# Reading a nanobody interface on a cyanobacterial histidine kinase

The target is a histidine kinase from Cyanobacteriota, possibly just one domain of it. Its site combines strands, loops and a little helix.

Target sequence: MSIPCQIVVEGNPAIIYASRNGAPDKVRRILKPFLGKFCQEREAAGEYHDTPECLVAQIVVRFGFEICEDDFSNLKVSMTYDPNAEYIYSVESDLTVQVWIPEEEYRQNPALGLKGCRLLPEEGWKID

Starting nanobody: EVQLVESGGGLVQAGGSLRLSCVASGITLSGHILAWYRQPPGNERDWVATIKDSFLNYADSVKGRFTVSRDNAKNTLYLQMNSLEPEDTATYYCWDSKEQIWGQGTLVTVSS

Predicted structure:
Amino acid sequence: MSIPCQIVVEGNPAIIYASRNGAPDKVRRILKPFLGKFCQEREAAGEYHDTPECLVAQIVVRFGFEICEDDFSNLKVSMTYDPNAEYIYSVESDLTVQVWIPEEEYRQNPALGLKGCRLLPEEGWKID
Amino acid sequence: EVQLVESGGGLVQAGGSLRLSCVASGITLSGHILAWYRQPPGNERDWVATIKDSFLNYADSVKGRFTVSRDNAKNTLYLQMNSLEPEDTATYYCWDSKEQIWGQGTLVTVSS
């Protein structure tokens, strides 16, 4: 079955939506190594990007294509939260990732974003 | 070296109040996502409340009765629990997002 998710980055209002493969075990396997590499490559180049705009763009390129499979409509970028998301991943400024589950409040009013969700601390991670 | 220590639990009668504290050492809590969870006897750990710079959120079962807050100068997270019910009996844990660690827990027992 499809498991839709959203990814948000602290400091940028863009919301990356994937219509499938959004369960934490799959998202972590792709996103965690990418975030580690992103950090290393910027440090090696003598640059450290704090701008969330750059990170959103690179997540779309790297993460989106790895889980879209054969259907390009599986990935969207929007300014609005989708009521059907089963998980939301927040990428914080220190590149830690927290995993959230929408609650009934969110279902009734997705504009609440993370405020309408509960946190799953055991599913989150930090870069190594 | 980095740890969270909860305190303030105890025995209280239904309708009473308690204030829990979670003191951090080895890290500063400012800017972190912090949360309270509780584990009723013989049950799994349940979410209670989250505090993030931009919002506070609560489980439906505690809304209007519990208030989470943070004092950055004391590096401490608080949970004010009012109108306590026997169903609130649990070990309460705090959690920090940056280190992704739990405290040791503090027991709250609400008698009828």

The strands supply E92, Q98, W100 and C117 to L119, the loops D94, L114 to G116 and L120 to K126, and a helix E105. Numbering is sequential along each chain, with no antibody scheme, and every mutation is in the binder. All structures and binding effects here are computed, not measured.

## Step 1: I33V and F55K

In which direction do I33V and F55K push binding?

Result: Sharply downward, by prediction. Binder I33 in CDR1 and F55 in CDR2 both rest against target W100, and F55 also meets target L114 and K115. The variant cannot be placed reliably. Less hydrophobic cover may be responsible, but neither mutation is tested alone.

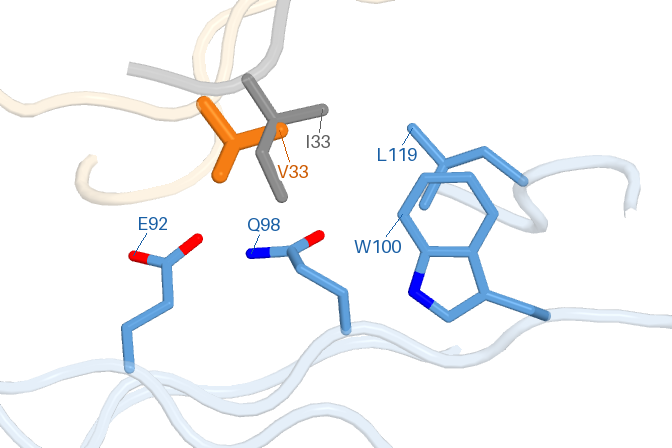
I33V beside target E92, Q98, W100 and L119, with the old side chain gray, the new one orange and target residues blue. In every panel, a dashed line is a polar contact in that particular model; the text goes by what most predictions agree on, which may be fewer bonds.

## Step 2: I33T, D53G and F55M

Does the binder bind better with I33T, D53G and F55M?

Result: Yes, it is predicted to, and this becomes the running best. Binder T33 trades contact with target W100 for a hydrogen bond to target Q98. Binder K52 also bonds to Q98 and gains contact with target W100 and L114. M55 keeps the phenylalanine's partners, while position 53 makes no lasting contact either way. The credit belongs to the set.

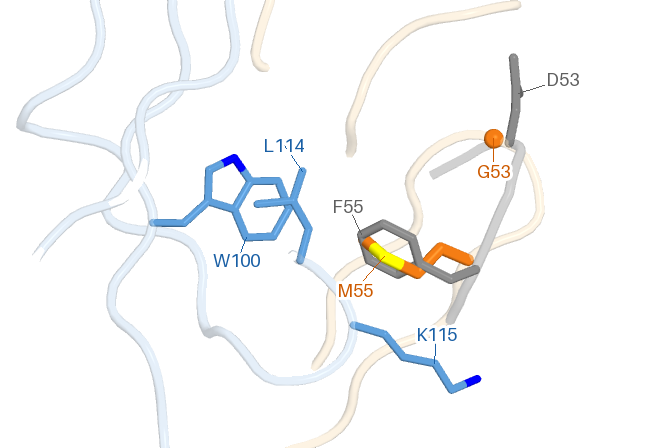
F55M and D53G, shown with target W100, L114 and K115.

## Step 3: N57R

Could N57R weaken the interaction?

Result: Yes, it likely weakens it greatly. Binder N57 in CDR2 hydrogen-bonds to the backbone of target L114 and C117 and lies against K115. Arginine yields no dependable pose, perhaps because it is long and positive beside that lysine.

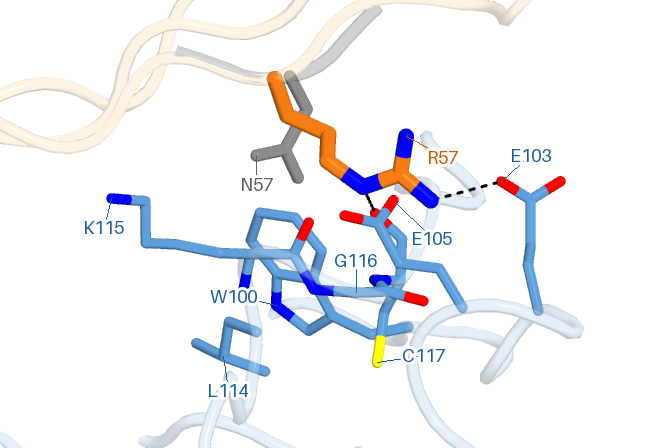
N57R near target E105 and L114 to C117.

## Step 4: K98L

Where does K98L stand relative to the running best?

Result: Behind it in predicted binding. Binder K98 in CDR3 forms a salt bridge with target D94. Leucine still touches the aspartate but cannot pair with its charge, which probably explains the loss.

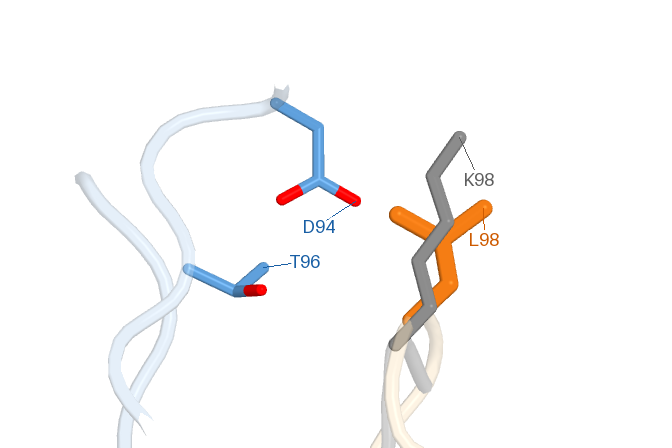
K98L beside target D94 and T96.

## Step 5: T50S and S97G

Is there any binding benefit from T50S and S97G?

Result: None; they are a large predicted liability. Binder T50 in CDR2 contacts target W100 and L119, while S97 in CDR3 grazes target Q98. Both mutations remove side-chain atoms, and glycine may loosen the loop. With no trustworthy pose, the cause stays open.

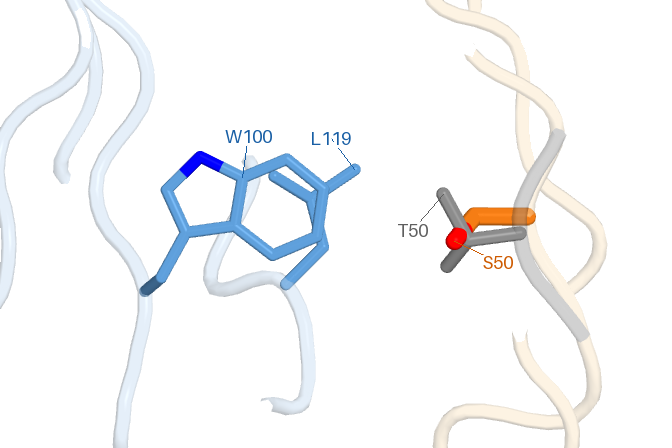
T50S beside target W100 and L119.

## Step 6: N57D

Which way does N57D move binding?

Result: Upward, by prediction, so it joins the running best. Aspartate gives up the asparagine's bonds to the target backbone and sits near target E105, a like charge. It still touches target K115, and binder W102 gains a hydrogen bond to target E122. Attraction to the lysine might help, but the contacts do not clearly explain the gain.

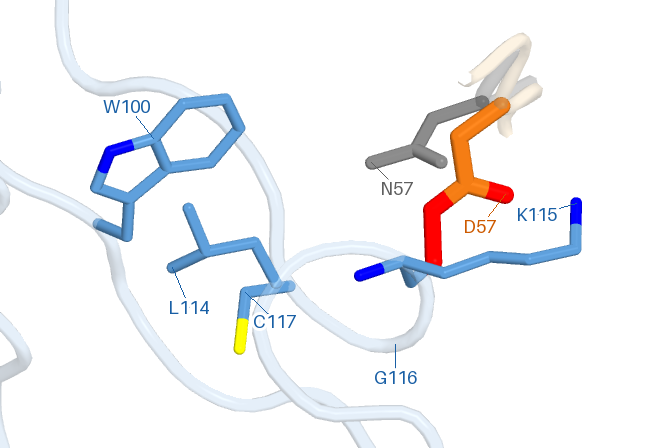
N57D near target W100 and L114 to C117.

## Step 7: T33I

Does T33I make the binder bind better?

Result: No, far worse in the model. Isoleucine touches target E92, Q98 and W100 but cannot keep threonine's hydrogen bond to Q98, and binder K52 loses its bond there too. This polar network seems to matter more here than added hydrophobic contact.

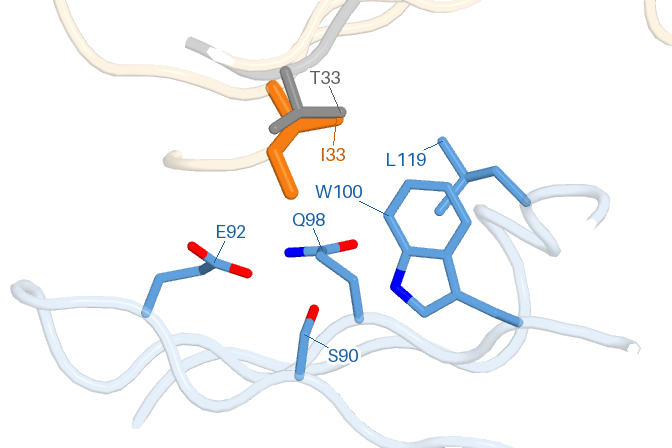
T33I beside target E92, Q98 and W100.

## Step 8: T50W, D57Y and E99Q

Could T50W, D57Y and E99Q weaken the interaction?

Result: Yes, a large weakening is predicted. Binder W50 reaches past target W100 to L114, K115 and C117, and Y57 replaces the like-charge pairing with a hydrogen bond to target E105. Position 99 only brushes target K126 either way. However, binder M55 loses target W100 and L114, and binder K52 loses its bond to target Q98. The big rings may displace useful neighbours.

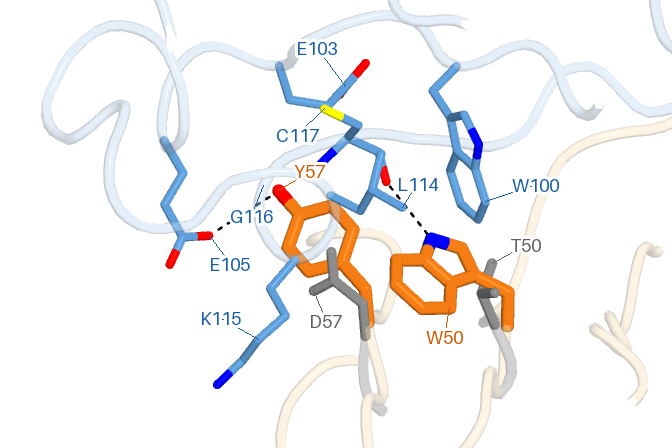
D57Y and T50W near target W100, E105 and L114 to C117.

## Step 9: T33I, M55W and Q100R

Where do T33I, M55W and Q100R leave the design against the running best?

Result: Far behind, by prediction, with no reliable pose. The mutations remove the hydroxyl that bonds to target Q98, add bulk beside target W100, and put a charge where binder Q100 skims target E122, G124 and W125. T33I alone already costs heavily on this background, so the others' shares are unclear.

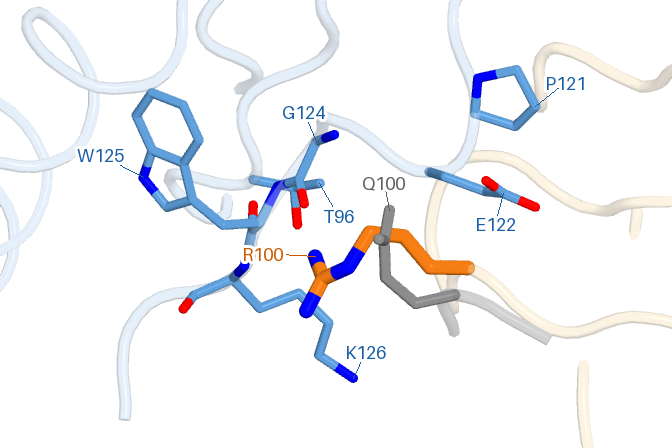
Q100R near target E122 and G124 to K126.

## Step 10: M55Q and D57T

Do M55Q and D57T bring any benefit?

Result: None; predicted binding falls steeply and the pose is uncertain. Glutamine puts a polar group where methionine meets target W100, L114 and K115, while threonine removes the negative charge beside K115. Either could be the cause.

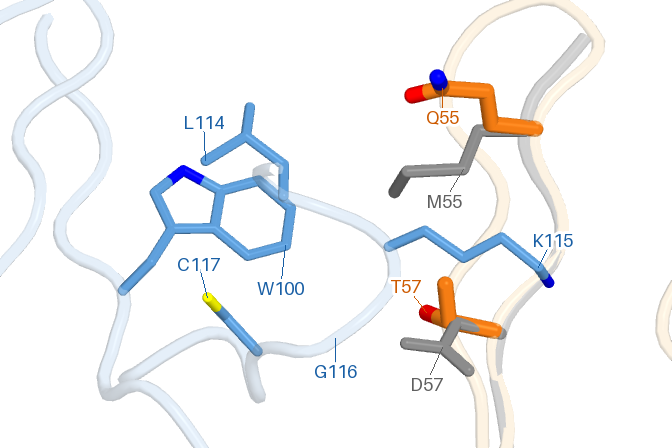
D57T and M55Q laid onto the earlier design's pose, near target W100 and L114 to C117.

## Step 11: T50S and K98E

In which direction do T50S and K98E push binding?

Result: Far downward in the model, which cannot settle on a pose. Serine drops a methyl group beside target W100. Glutamate swaps the salt-bridge partner of target D94 for a like charge. Repulsion would fit step 4, though T50S may contribute.

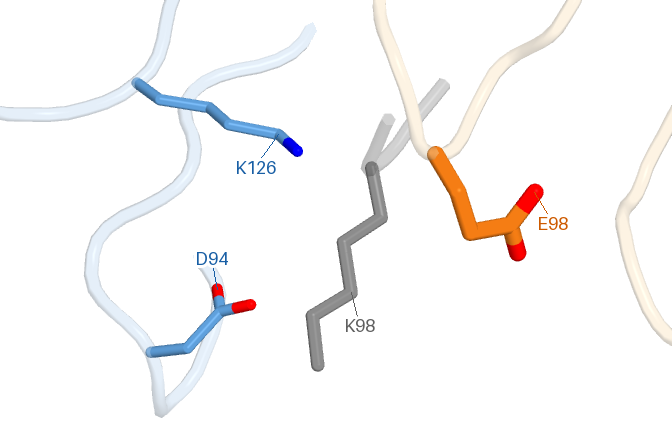
K98E near target D94 and K126.

## Step 12: T33S, T50I and L56R

Is binding better with T33S, T50I and L56R?

Result: No, it is predicted to be much worse. Binder T33 and T50 both touch target W100, T33 bonds to target Q98, and the backbone of L56 bonds to target K115. Serine keeps a hydroxyl, isoleucine loses one and arginine adds charge, but without a credible pose their effects cannot be separated.

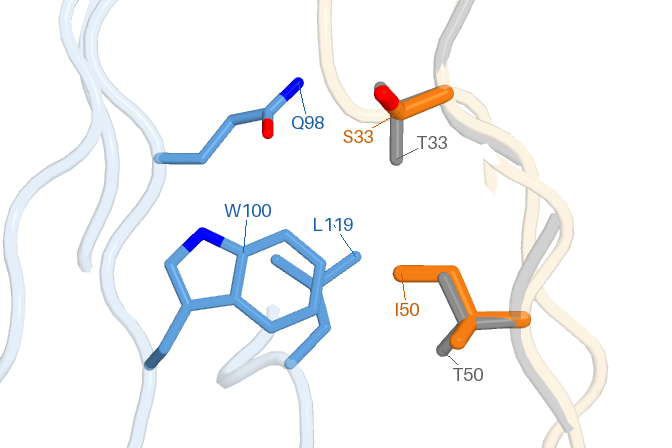
T33S and T50I laid onto the earlier design's pose, beside target Q98, W100 and L119.

## Step 13: Q100R

Could Q100R weaken the interaction?

Result: Yes, severely, by prediction, leaving no dependable pose. Binder Q100 in CDR3 makes only glancing contact with target E122, G124 and W125, so lost contacts hardly explain this. Arginine's bulk or its charge near target K126 may be unwelcome.

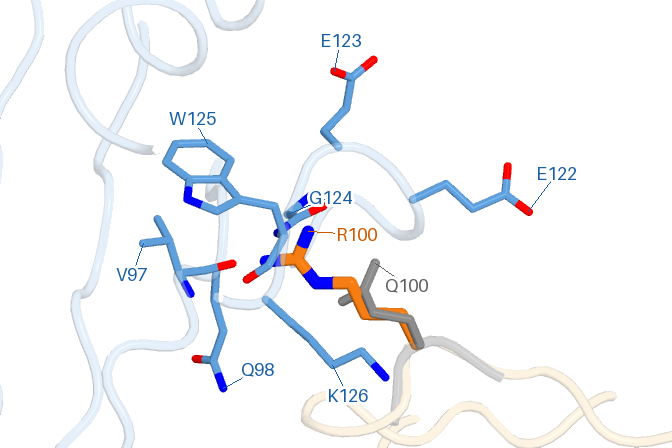
Q100R laid onto the earlier design's pose, near target E122 to K126.

## Step 14: S54D and S97A

Where does the variant with S54D and S97A stand relative to the running best?

Result: Ahead in predicted binding, so both mutations are kept. Position 54 in CDR2 has no stable target contact before or after. Binder A97 loses serine's hydrogen bond to target Q98 but stays against it, and binder Q100 now bonds to the backbone of target G124 and W125. CDR3 may sit better, though neither mutation is isolated.

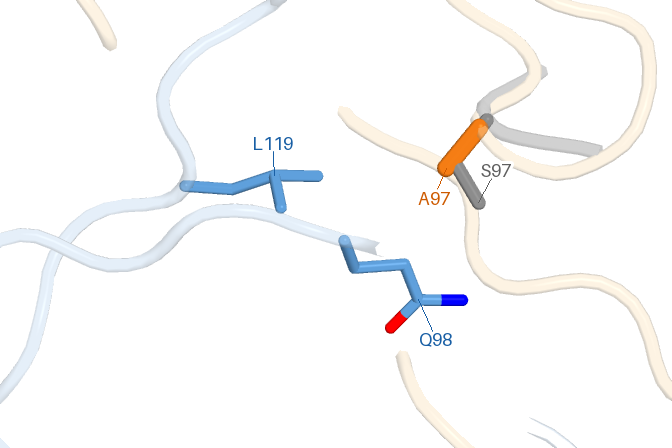
S97A beside target Q98 and L119.

## Step 15: T33I and Q100M

Is there any benefit from T33I and Q100M?

Result: No predicted benefit and no harm, so the running best stays. Binder positions 33 and 52 again lose their bonds to target Q98, although the backbone of binder A97 gains one. Methionine lies along target G124 to K126 without glutamine's hydrogen bonds. Q100M or the mutations from step 14 may offset the cost seen in step 7.

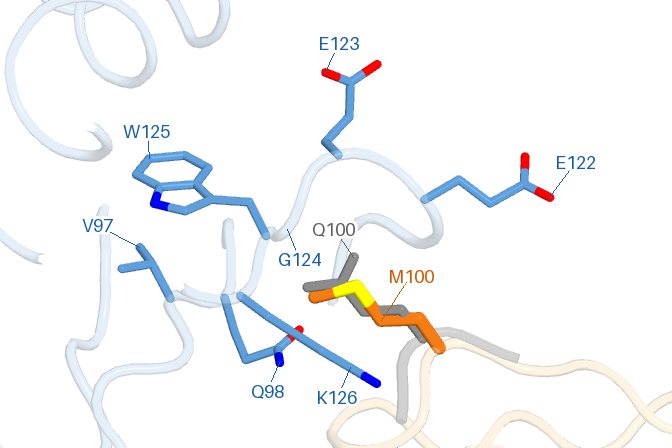
Q100M near target E122 to K126.

## Step 16: A97Y and K98L

Which way do A97Y and K98L move binding?

Result: Steeply downward, by prediction, with no convincing pose. Leucine removes the salt bridge to target D94, as in step 4. Tyrosine may add crowding where alanine meets target Q98.

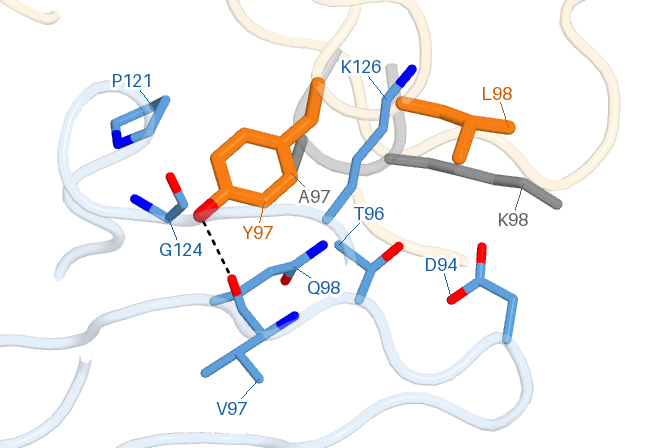
A97Y and K98L near target D94, T96 and Q98.

## What this target wants

The best design comes from step 14 and carries I33T, D53G, S54D, F55M, N57D and S97A. Its modelled interface is confident, and its predicted binding is far better than the start's.

Final sequence: EVQLVESGGGLVQAGGSLRLSCVASGITLSGHTLAWYRQPPGNERDWVATIKGDMLDYADSVKGRFTVSRDNAKNTLYLQMNSLEPEDTATYYCWDAKEQIWGQGTLVTVSS

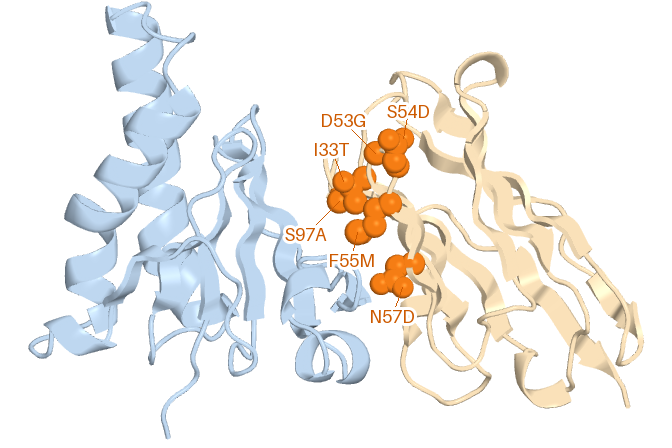
The final complex, with the target pale blue, the binder pale orange and side chains that differ from the start as orange spheres.

The predictions favor hydrophobic cover for target W100 next to polar partners for target Q98. In the binder, T33 and K52 serve both, K52 also pairs with target E92, and T50 and M55 lie against the tryptophan. Binder position 57 does best with aspartate, for uncertain reasons.

In CDR3, they favor a small residue at 97, lysine at 98 for target D94, and an uncharged glutamine, or possibly methionine, at 100. Binder Y37, W47, W95 and W102 contact the target from R118 to E123, and binder K63 and E99 pair with target E105 and K126, though none of these is changed alone.

The predictions argue against arginine at binder positions 57 and 100 and against losing the charge at 98. Isoleucine at 33 is risky, depending on its context. Large rings at 50, 57 or 97, tryptophan or polar residues at 55, and serine at 50 also fare poorly, but only in combinations, so that evidence is weaker.